Q: How can a nanobody cover a patch of aromatic and aliphatic side chains while accommodating the charges around it? The target is a HigA-family addiction module antidote protein from Actinomycetes.

Target sequence: MLDHPARADTRLGRQYRLAQATGLPQTRISEIARGKRAITIDTALRFSKALGVDDRFWINVQTDYDLEVERDLHADELAKVTELVAS

Starting nanobody, our first template: QVQLQESGGGLVQAGGSLRLSCVASGRTSSIDGMVWFRQAPGKERKFVAAILFDLEMYAESVKGRFTISRDNAKNTVHLQMNSLKPEDTAVYYCHSRARRGSDEYWGKGTQVTVSS

Structure prediction before any mutation:
């Protein structure tokens, strides 16, 4: 542990507190914050419970991120998809 | 009921910096975190950055260049945008959700234009 408890307002101290509250490893919290790990449904629910927010906050953030990545990665393939319902 | 208002947009040269602010008013204790989105003309709205408690997340396209921060005393969230590129040109919106229920809150947006 690099942070002292009295310094809980640092980034590492705040990540440590979230890890303790959620029961998740601090390394998982750090990987998520650094963009190296996706937020799973289980993790999102734990974050929401610990922070007193609606279950969908982190789910929505992860979904928006994933949509951007998928659209960029597969733009050509998606452009070939046939629209079945036209208005 | 929460109102969100963005400010700080403008015209800047590539490589420059801007700082956006989103001020929340009303029942600010009833919302969760804050998310920045951006929308370029003719494009879909895209995620930029989010902050809740002590966790920040960034889109890959802005990671390392943009920093989100919160000033709880002023109910304000900031987006510091450094090393700006023409592809960052968009209307930037702040967004929040109610802690309970399905209510969503959007600002009116602030234009950021990055010239080469």
């Amino acid at each position: 542990m690099l942070d002292h408890p009295a310094r809980a307002d640092t980034r590492l101290g705040r990540q440590y507190r979230l890890a303790q509250a959620t029961g998740l490893p601090q390394t998982r919290i750090s990987e998520i914050a650094r963009g190296k790990r996706a937020i799973t449904i289980d993790t999102a629910l734990r974050f929401s419970k610990a922070l007193g927010v609606d279950d969908r906050f982190w789910i929505n953030v992860q979904t928006d991120y994933d949509l951007e990545v998928e659209r960029d990665l597969h733009a050509d393939e998606l452009a070939k998809v046939t629209e079945l319902v036209a208005s | 009921q929460v109102q969100l208002q963005e400010s700080g947009g403008g015209l800047v040269q590539a490589g420059g910096s801007l700082r956006l602010s989103c001020v929340a008013s009303g029942r600010t204790s009833s919302i969760d975190g804050m998310v920045w989105f951006r929308q370029a003309p003719g494009k879909e709205r895209k995620f930029v950055a989010a902050i809740l408690f002590d966790l920040e997340m960034y889109a890959e396209s802005v990671k390392g260049r943009f920093t989100i921060s919160r000033d709880n005393a002023k109910n304000t969230v900031h987006l510091q945008m450094n090393s700006l590129k023409p592809e960052d040109t968009a209307v930037y919106y702040c967004h929040s959700r109610a802690r309970r229920g399905s209510d969503e809150y959007w600002g009116k947006g602030t234009q950021v234009t990055v010239s080469s």

A: Covering hydrophobic surface releases water, but burying a charge is costly without a partner. The structures and effects on binding discussed here are computational predictions, not measurements. Numbering is sequential along each chain, with no antibody scheme. Replacements are always in the nanobody, and the residues they contact are the target's.

Q: What does arginine 97 to lysine do in CDR3, where the arginine grazes target Asn60?

A: The candidate is a poorer predicted binder and has no reliable pose. So faint a contact does not explain the loss.

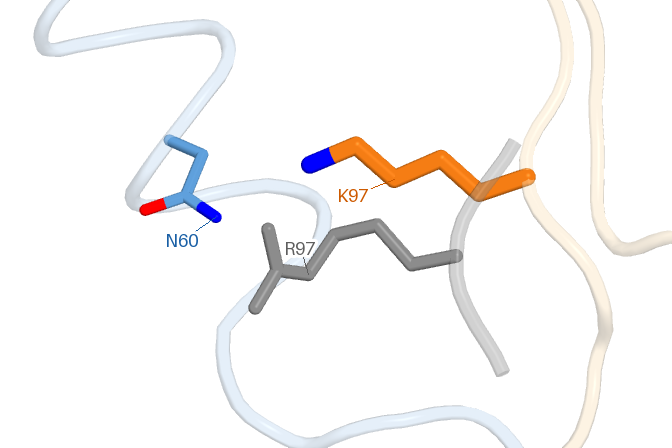
Arginine 97 to lysine near Asn60, with the old side chain gray, the new one orange and target residues blue. These views use one predicted model apiece and draw its polar contacts as dashes; the text goes by what most predictions agree on, which may be fewer bonds.

Q: And glutamate 56 to aspartate in CDR2? The glutamate forms a salt bridge with target Arg11.

A: This is expected to enhance affinity, and it becomes the template. Asp56 only brushes Arg11 and Ala33, so the bridge seems dispensable, though the gain is unexplained.

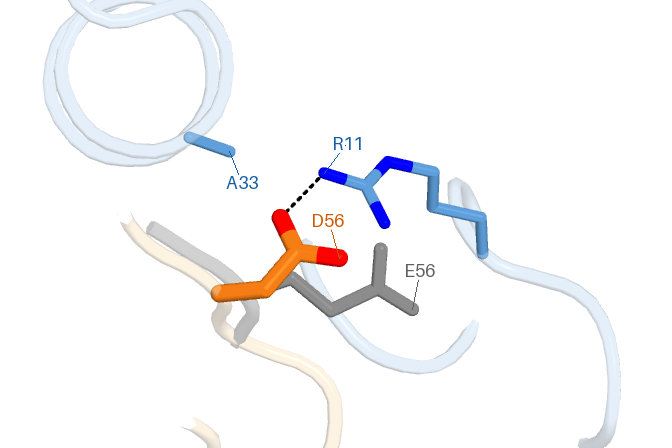
Glutamate 56 to aspartate, with target Arg11 and Ala33.

Q: Consider isoleucine 51 to asparagine, aspartate 54 to glutamate, leucine 55 to arginine and arginine 99 to leucine together. The old residues respectively graze target Phe57, pair with Arg14, pack against Leu18, Phe47 and Trp58, and hydrogen-bond to the backbone at Leu51, Gly52 and Asp54.

A: The candidate underperforms badly in silico, with no dependable pose. Burying Arg55 may hurt, but no replacement is isolated.

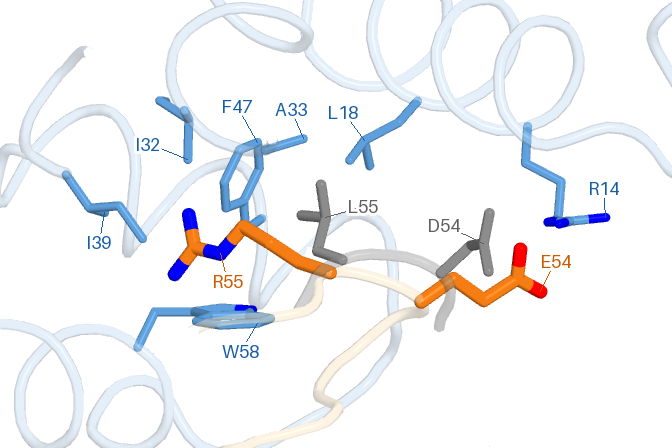
Leucine 55 to arginine and aspartate 54 to glutamate, overlaid on the template's pose near target Arg14, Leu18, Phe47 and Trp58.

Q: What about aspartate 32 to glutamate, leucine 55 to aspartate, aspartate 56 to histidine and arginine 99 to glutamate? Asp32, in CDR1, rests on target Val53 and Phe57; the others touch the partners just described.

A: It is a far poorer predicted binder and cannot be placed confidently. Charge at 55 is again one suspect among several.

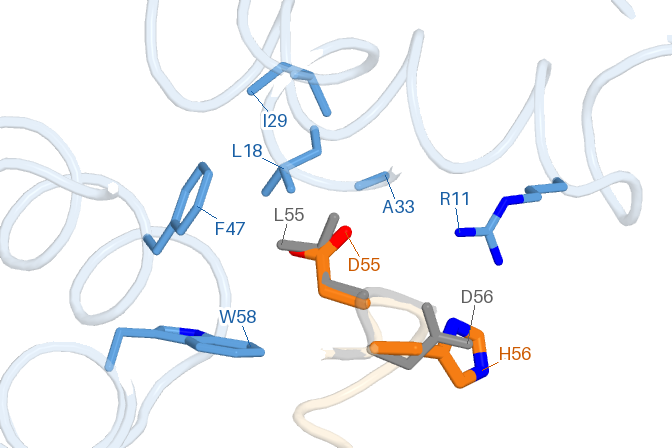
Leucine 55 to aspartate and aspartate 56 to histidine, overlaid on the template's pose near target Arg11, Leu18 and Trp58.

Q: How does methionine 57 to phenylalanine fare? This CDR2 methionine lies against target Val61, Gln62 and Tyr65.

A: It is expected to reduce affinity. The ring reaches Ile32, Ile39, Trp58 and Val61, but nanobody Phe47 loses Tyr65 and Arg99 loses its backbone bond to target Asp54. The rigid ring may shift the binder.

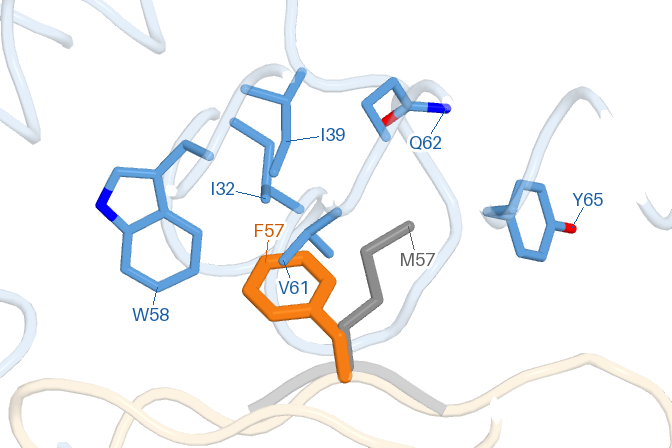
Methionine 57 to phenylalanine, with target Ile32, Ile39, Trp58 and Val61.

Q: And leucine 52 to phenylalanine, where the CDR2 leucine nestles among target Leu51, Val53, Phe57 and Trp58?

A: It underperforms severely in silico. No trustworthy pose emerges, perhaps because the ring is too large.

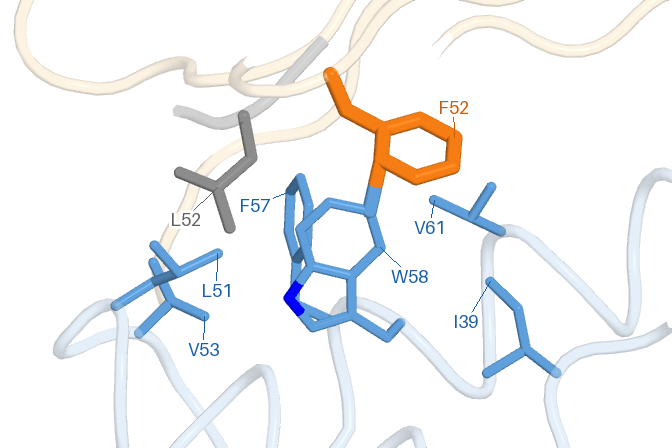
Leucine 52 to phenylalanine, with target Leu51, Val53, Phe57 and Trp58.

Q: What follows from aspartate 54 to alanine? The aspartate packs and forms a salt bridge with target Arg14.

A: A far better predicted binder, and the new template. Ala54 touches Arg14 and Gln15, hydrogen-bonding to the latter through its backbone. Nanobody Phe53 gains a backbone bond to Arg14, and Leu55 reaches Ile32. Shedding the carboxylate probably lets CDR2 settle closer.

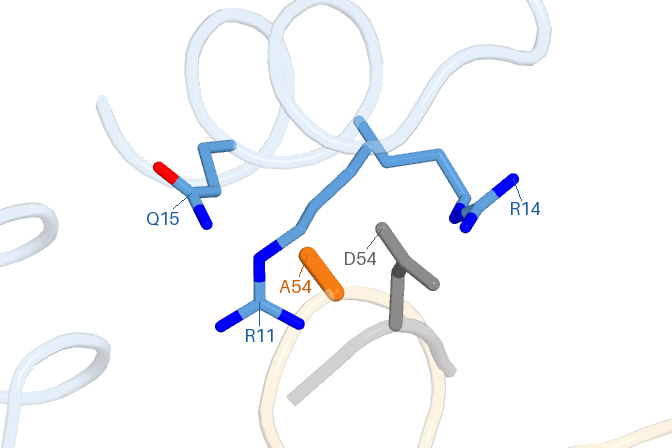
Aspartate 54 to alanine, with target Arg11, Arg14 and Gln15.

Q: Take aspartate 32 to leucine, glycine 33 to glutamate, alanine 50 to glutamate and arginine 97 to lysine. Asp32 contacts target Val53 and Phe57, Gly33 skims Phe57, Ala50 meets Val61, and Arg97 now pairs with Asp54 near Arg56.

A: Affinity is expected to fall sharply, and the pose is uncertain. Glutamates may crowd the hydrophobic patch, though the causes cannot be separated.

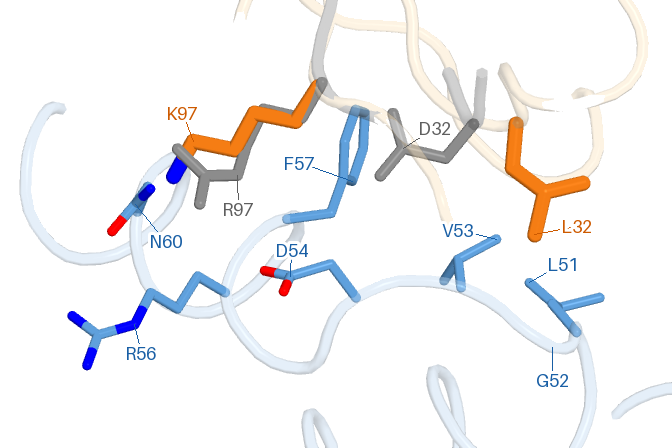
Aspartate 32 to leucine and arginine 97 to lysine, overlaid on the template's pose near target Val53, Asp54 and Phe57.

Q: What of aspartate 32 to asparagine, leucine 52 to threonine, phenylalanine 53 to valine and glutamate 104 to aspartate? Asp32 and Leu52 share target Val53 and Phe57, Phe53 lies on Arg14 and Leu51, and Glu104 has no lasting partner.

A: The candidate outperforms the template in silico and replaces it. Asn32 hydrogen-bonds to the Gly52 backbone, Thr52 keeps Leu51, Phe57 and Trp58, Val53 only skims its partners, and Asp104 stays free. Nanobody Lys63 gains a bond to the Arg34 backbone, while some CDR2 packing shifts. This comparison cannot assign the credit.

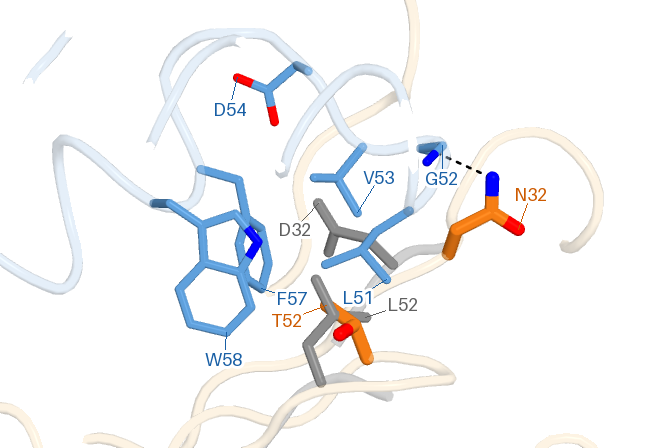
Leucine 52 to threonine and aspartate 32 to asparagine, with target Leu51, Gly52, Phe57 and Trp58.

Q: And leucine 55 to isoleucine? The leucine sits among target Leu18, Ala33, Phe47 and Trp58.

A: It is a much poorer predicted binder. Isoleucine keeps those partners and Ala54 gains Leu18, but Ala50 loses target Phe57. Branching nearer the backbone may distort the fit.

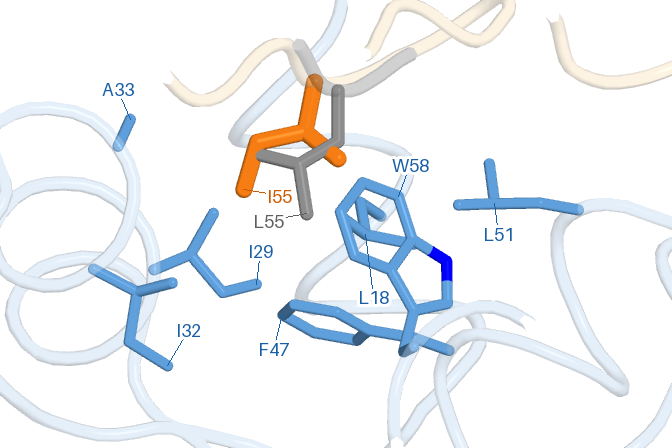
Leucine 55 to isoleucine, with target Leu18, Ala33, Phe47 and Trp58.

Q: What about leucine 55 to glutamate, in the same pocket?

A: This is expected to reduce affinity greatly, and no convincing pose remains. The pocket likely cannot compensate for a buried charge.

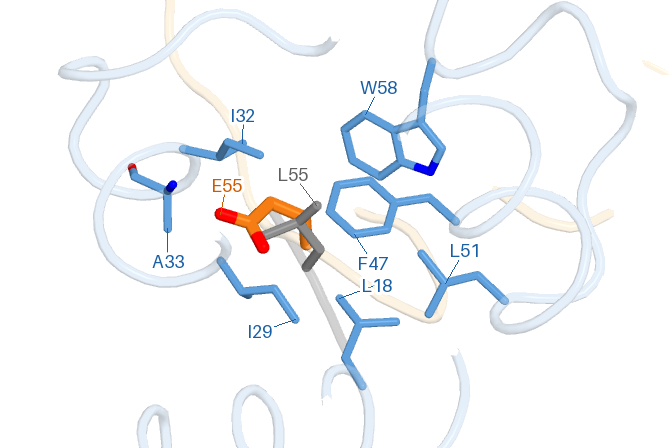
Leucine 55 to glutamate, overlaid on the template's pose near target Leu18, Phe47 and Trp58.

Q: And threonine 52 to asparagine, where threonine contacts target Leu51, Phe57 and Trp58?

A: The candidate underperforms heavily in silico and lacks a reliable pose. Leucine and threonine both offer compact nonpolar surface, which the amide presumably cannot supply.

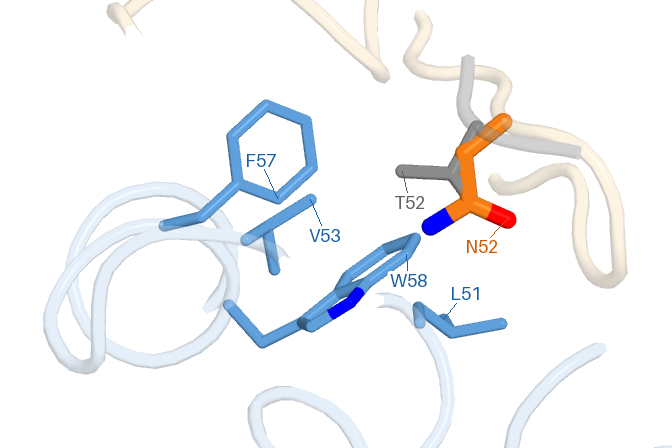
Threonine 52 to asparagine, with target Leu51, Phe57 and Trp58.

Q: How does arginine 97 to asparagine compare? The arginine forms a salt bridge with target Asp54, close to the like-charged Arg56.

A: It is a poorer predicted binder. Asn97 still touches Asp54, without the bridge. Since lysine also lost ground earlier, arginine's shape may matter alongside its charge.

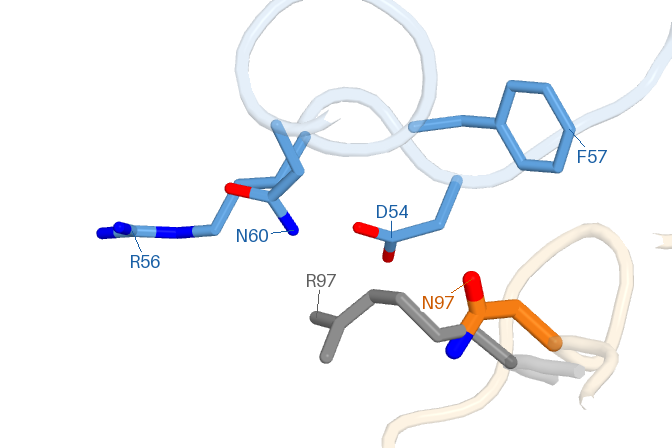
Arginine 97 to asparagine, with target Asp54 and Arg56.

Q: Suppose we combine threonine 52 to leucine, valine 53 to phenylalanine, alanine 54 to aspartate and methionine 57 to phenylalanine. Thr52 and Val53 touch target Leu51, Val53 and Ala54 touch Arg14, and Met57 meets Ile39, Trp58 and Val61.

A: Expected affinity drops steeply, with no confident placement. Asp54 and Phe57 in the nanobody were each disfavored individually, so both may contribute.

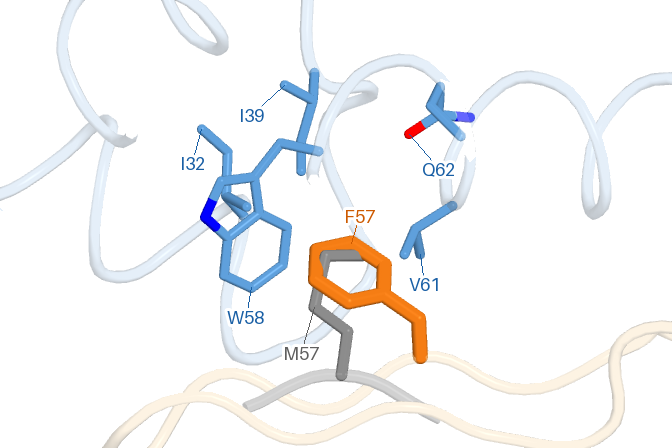
Methionine 57 to phenylalanine, with target Ile39, Trp58 and Val61.

Q: What does alanine 50 to isoleucine do? This CDR2 alanine now rests on target Phe57.

A: It gives a far poorer predicted binder without a dependable pose. There is probably little room for a larger side chain.

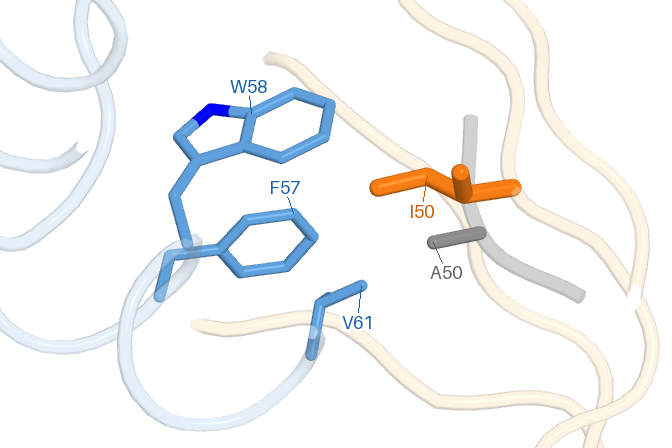
Alanine 50 to isoleucine, with target Phe57, Trp58 and Val61.

Q: And arginine 97 to tyrosine, at the salt bridge to target Asp54?

A: It underperforms by a wide margin in silico. Tyrosine packs against Asp54 and Phe57 and hydrogen-bonds to Asn60, but the bridge disappears, as does nanobody Glu60's bond to Tyr65. The added contacts apparently do not compensate.

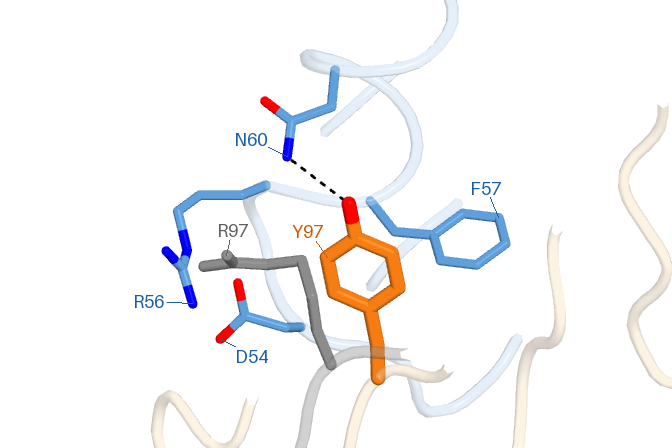
Arginine 97 to tyrosine, with target Asp54, Phe57 and Asn60.

Q: What about arginine 99 to threonine in CDR3, where the arginine leans on target Gly52?

A: Predicted binding is about the same, and the template stays. Threonine hydrogen-bonds to the Gly52 backbone, perhaps an even trade.

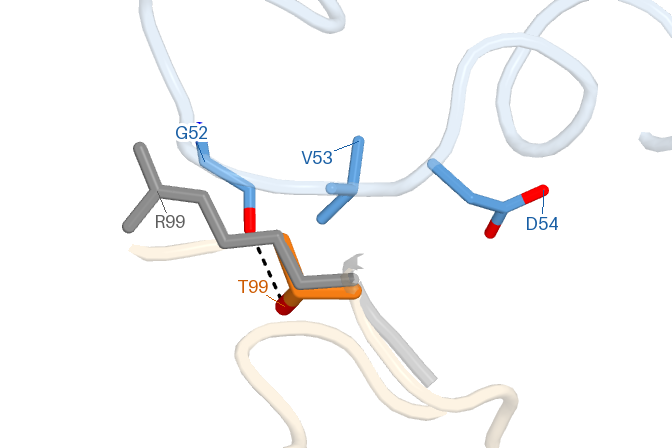
Arginine 99 to threonine, with target Gly52, Val53 and Asp54.

Q: And asparagine 32 to aspartate? The asparagine packs against target Gly52 and hydrogen-bonds to its backbone.

A: This is expected to reduce affinity substantially. Aspartate merely grazes Gly52 and Val53. It likely cannot donate the hydrogen bond, which suggests Asn32 contributed to the earlier combined gain.

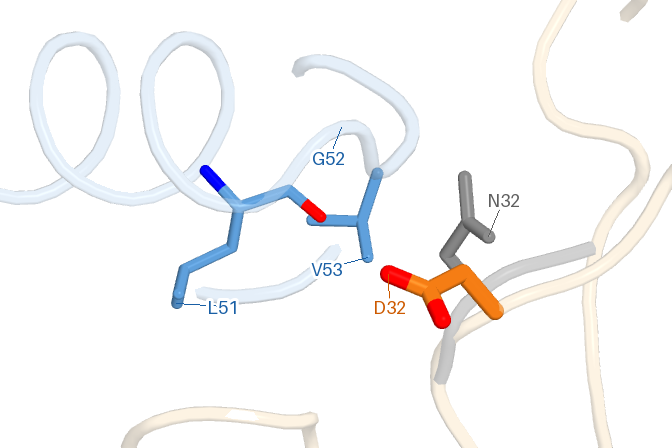
Asparagine 32 to aspartate, with target Leu51, Gly52 and Val53.

Q: Which design is best overall?

A: The current template, carrying Asn32, Thr52, Val53, Ala54, Asp56 and Asp104. It is a far better predicted binder than the start, with a confidently modelled interface.

Its sequence: QVQLQESGGGLVQAGGSLRLSCVASGRTSSINGMVWFRQAPGKERKFVAAITVALDMYAESVKGRFTISRDNAKNTVHLQMNSLKPEDTAVYYCHSRARRGSDDYWGKGTQVTVSS

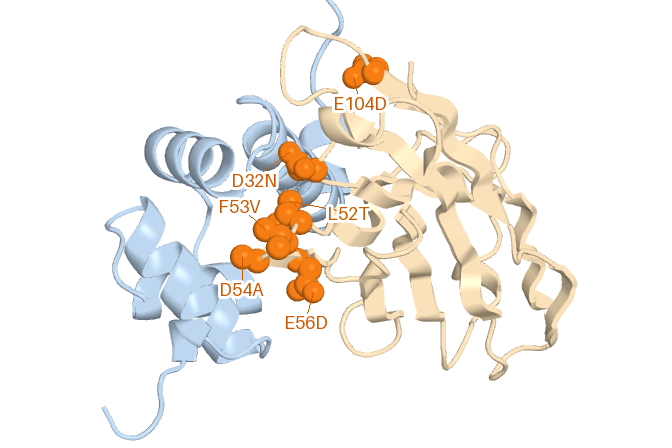
The final complex, with the target pale blue, the nanobody pale orange and side chains that differ from the start as orange spheres.

Q: What does this target want from a binder?

A: The predictions favor a closely fitted CDR2: leucine at 55 in the pocket of target Leu18, Ala33, Phe47 and Trp58, flexible methionine at 57, small alanine at 50, and a compact residue with nonpolar surface, such as threonine, at 52. Around that core they favor alanine at 54, aspartate over glutamate at 56, asparagine at 32 and arginine at 97, while 99 accepts arginine or threonine. Framework Glu44, Phe47, Glu60 and Lys63 add contacts but are untested.

They disfavor extra bulk at 50, aromatic rings at 52, 57 and 97, asparagine at 52, isoleucine or charge at 55, and aspartate at 32 or 54. Here, neither a salt bridge nor a longer list of contacts guarantees better predicted binding.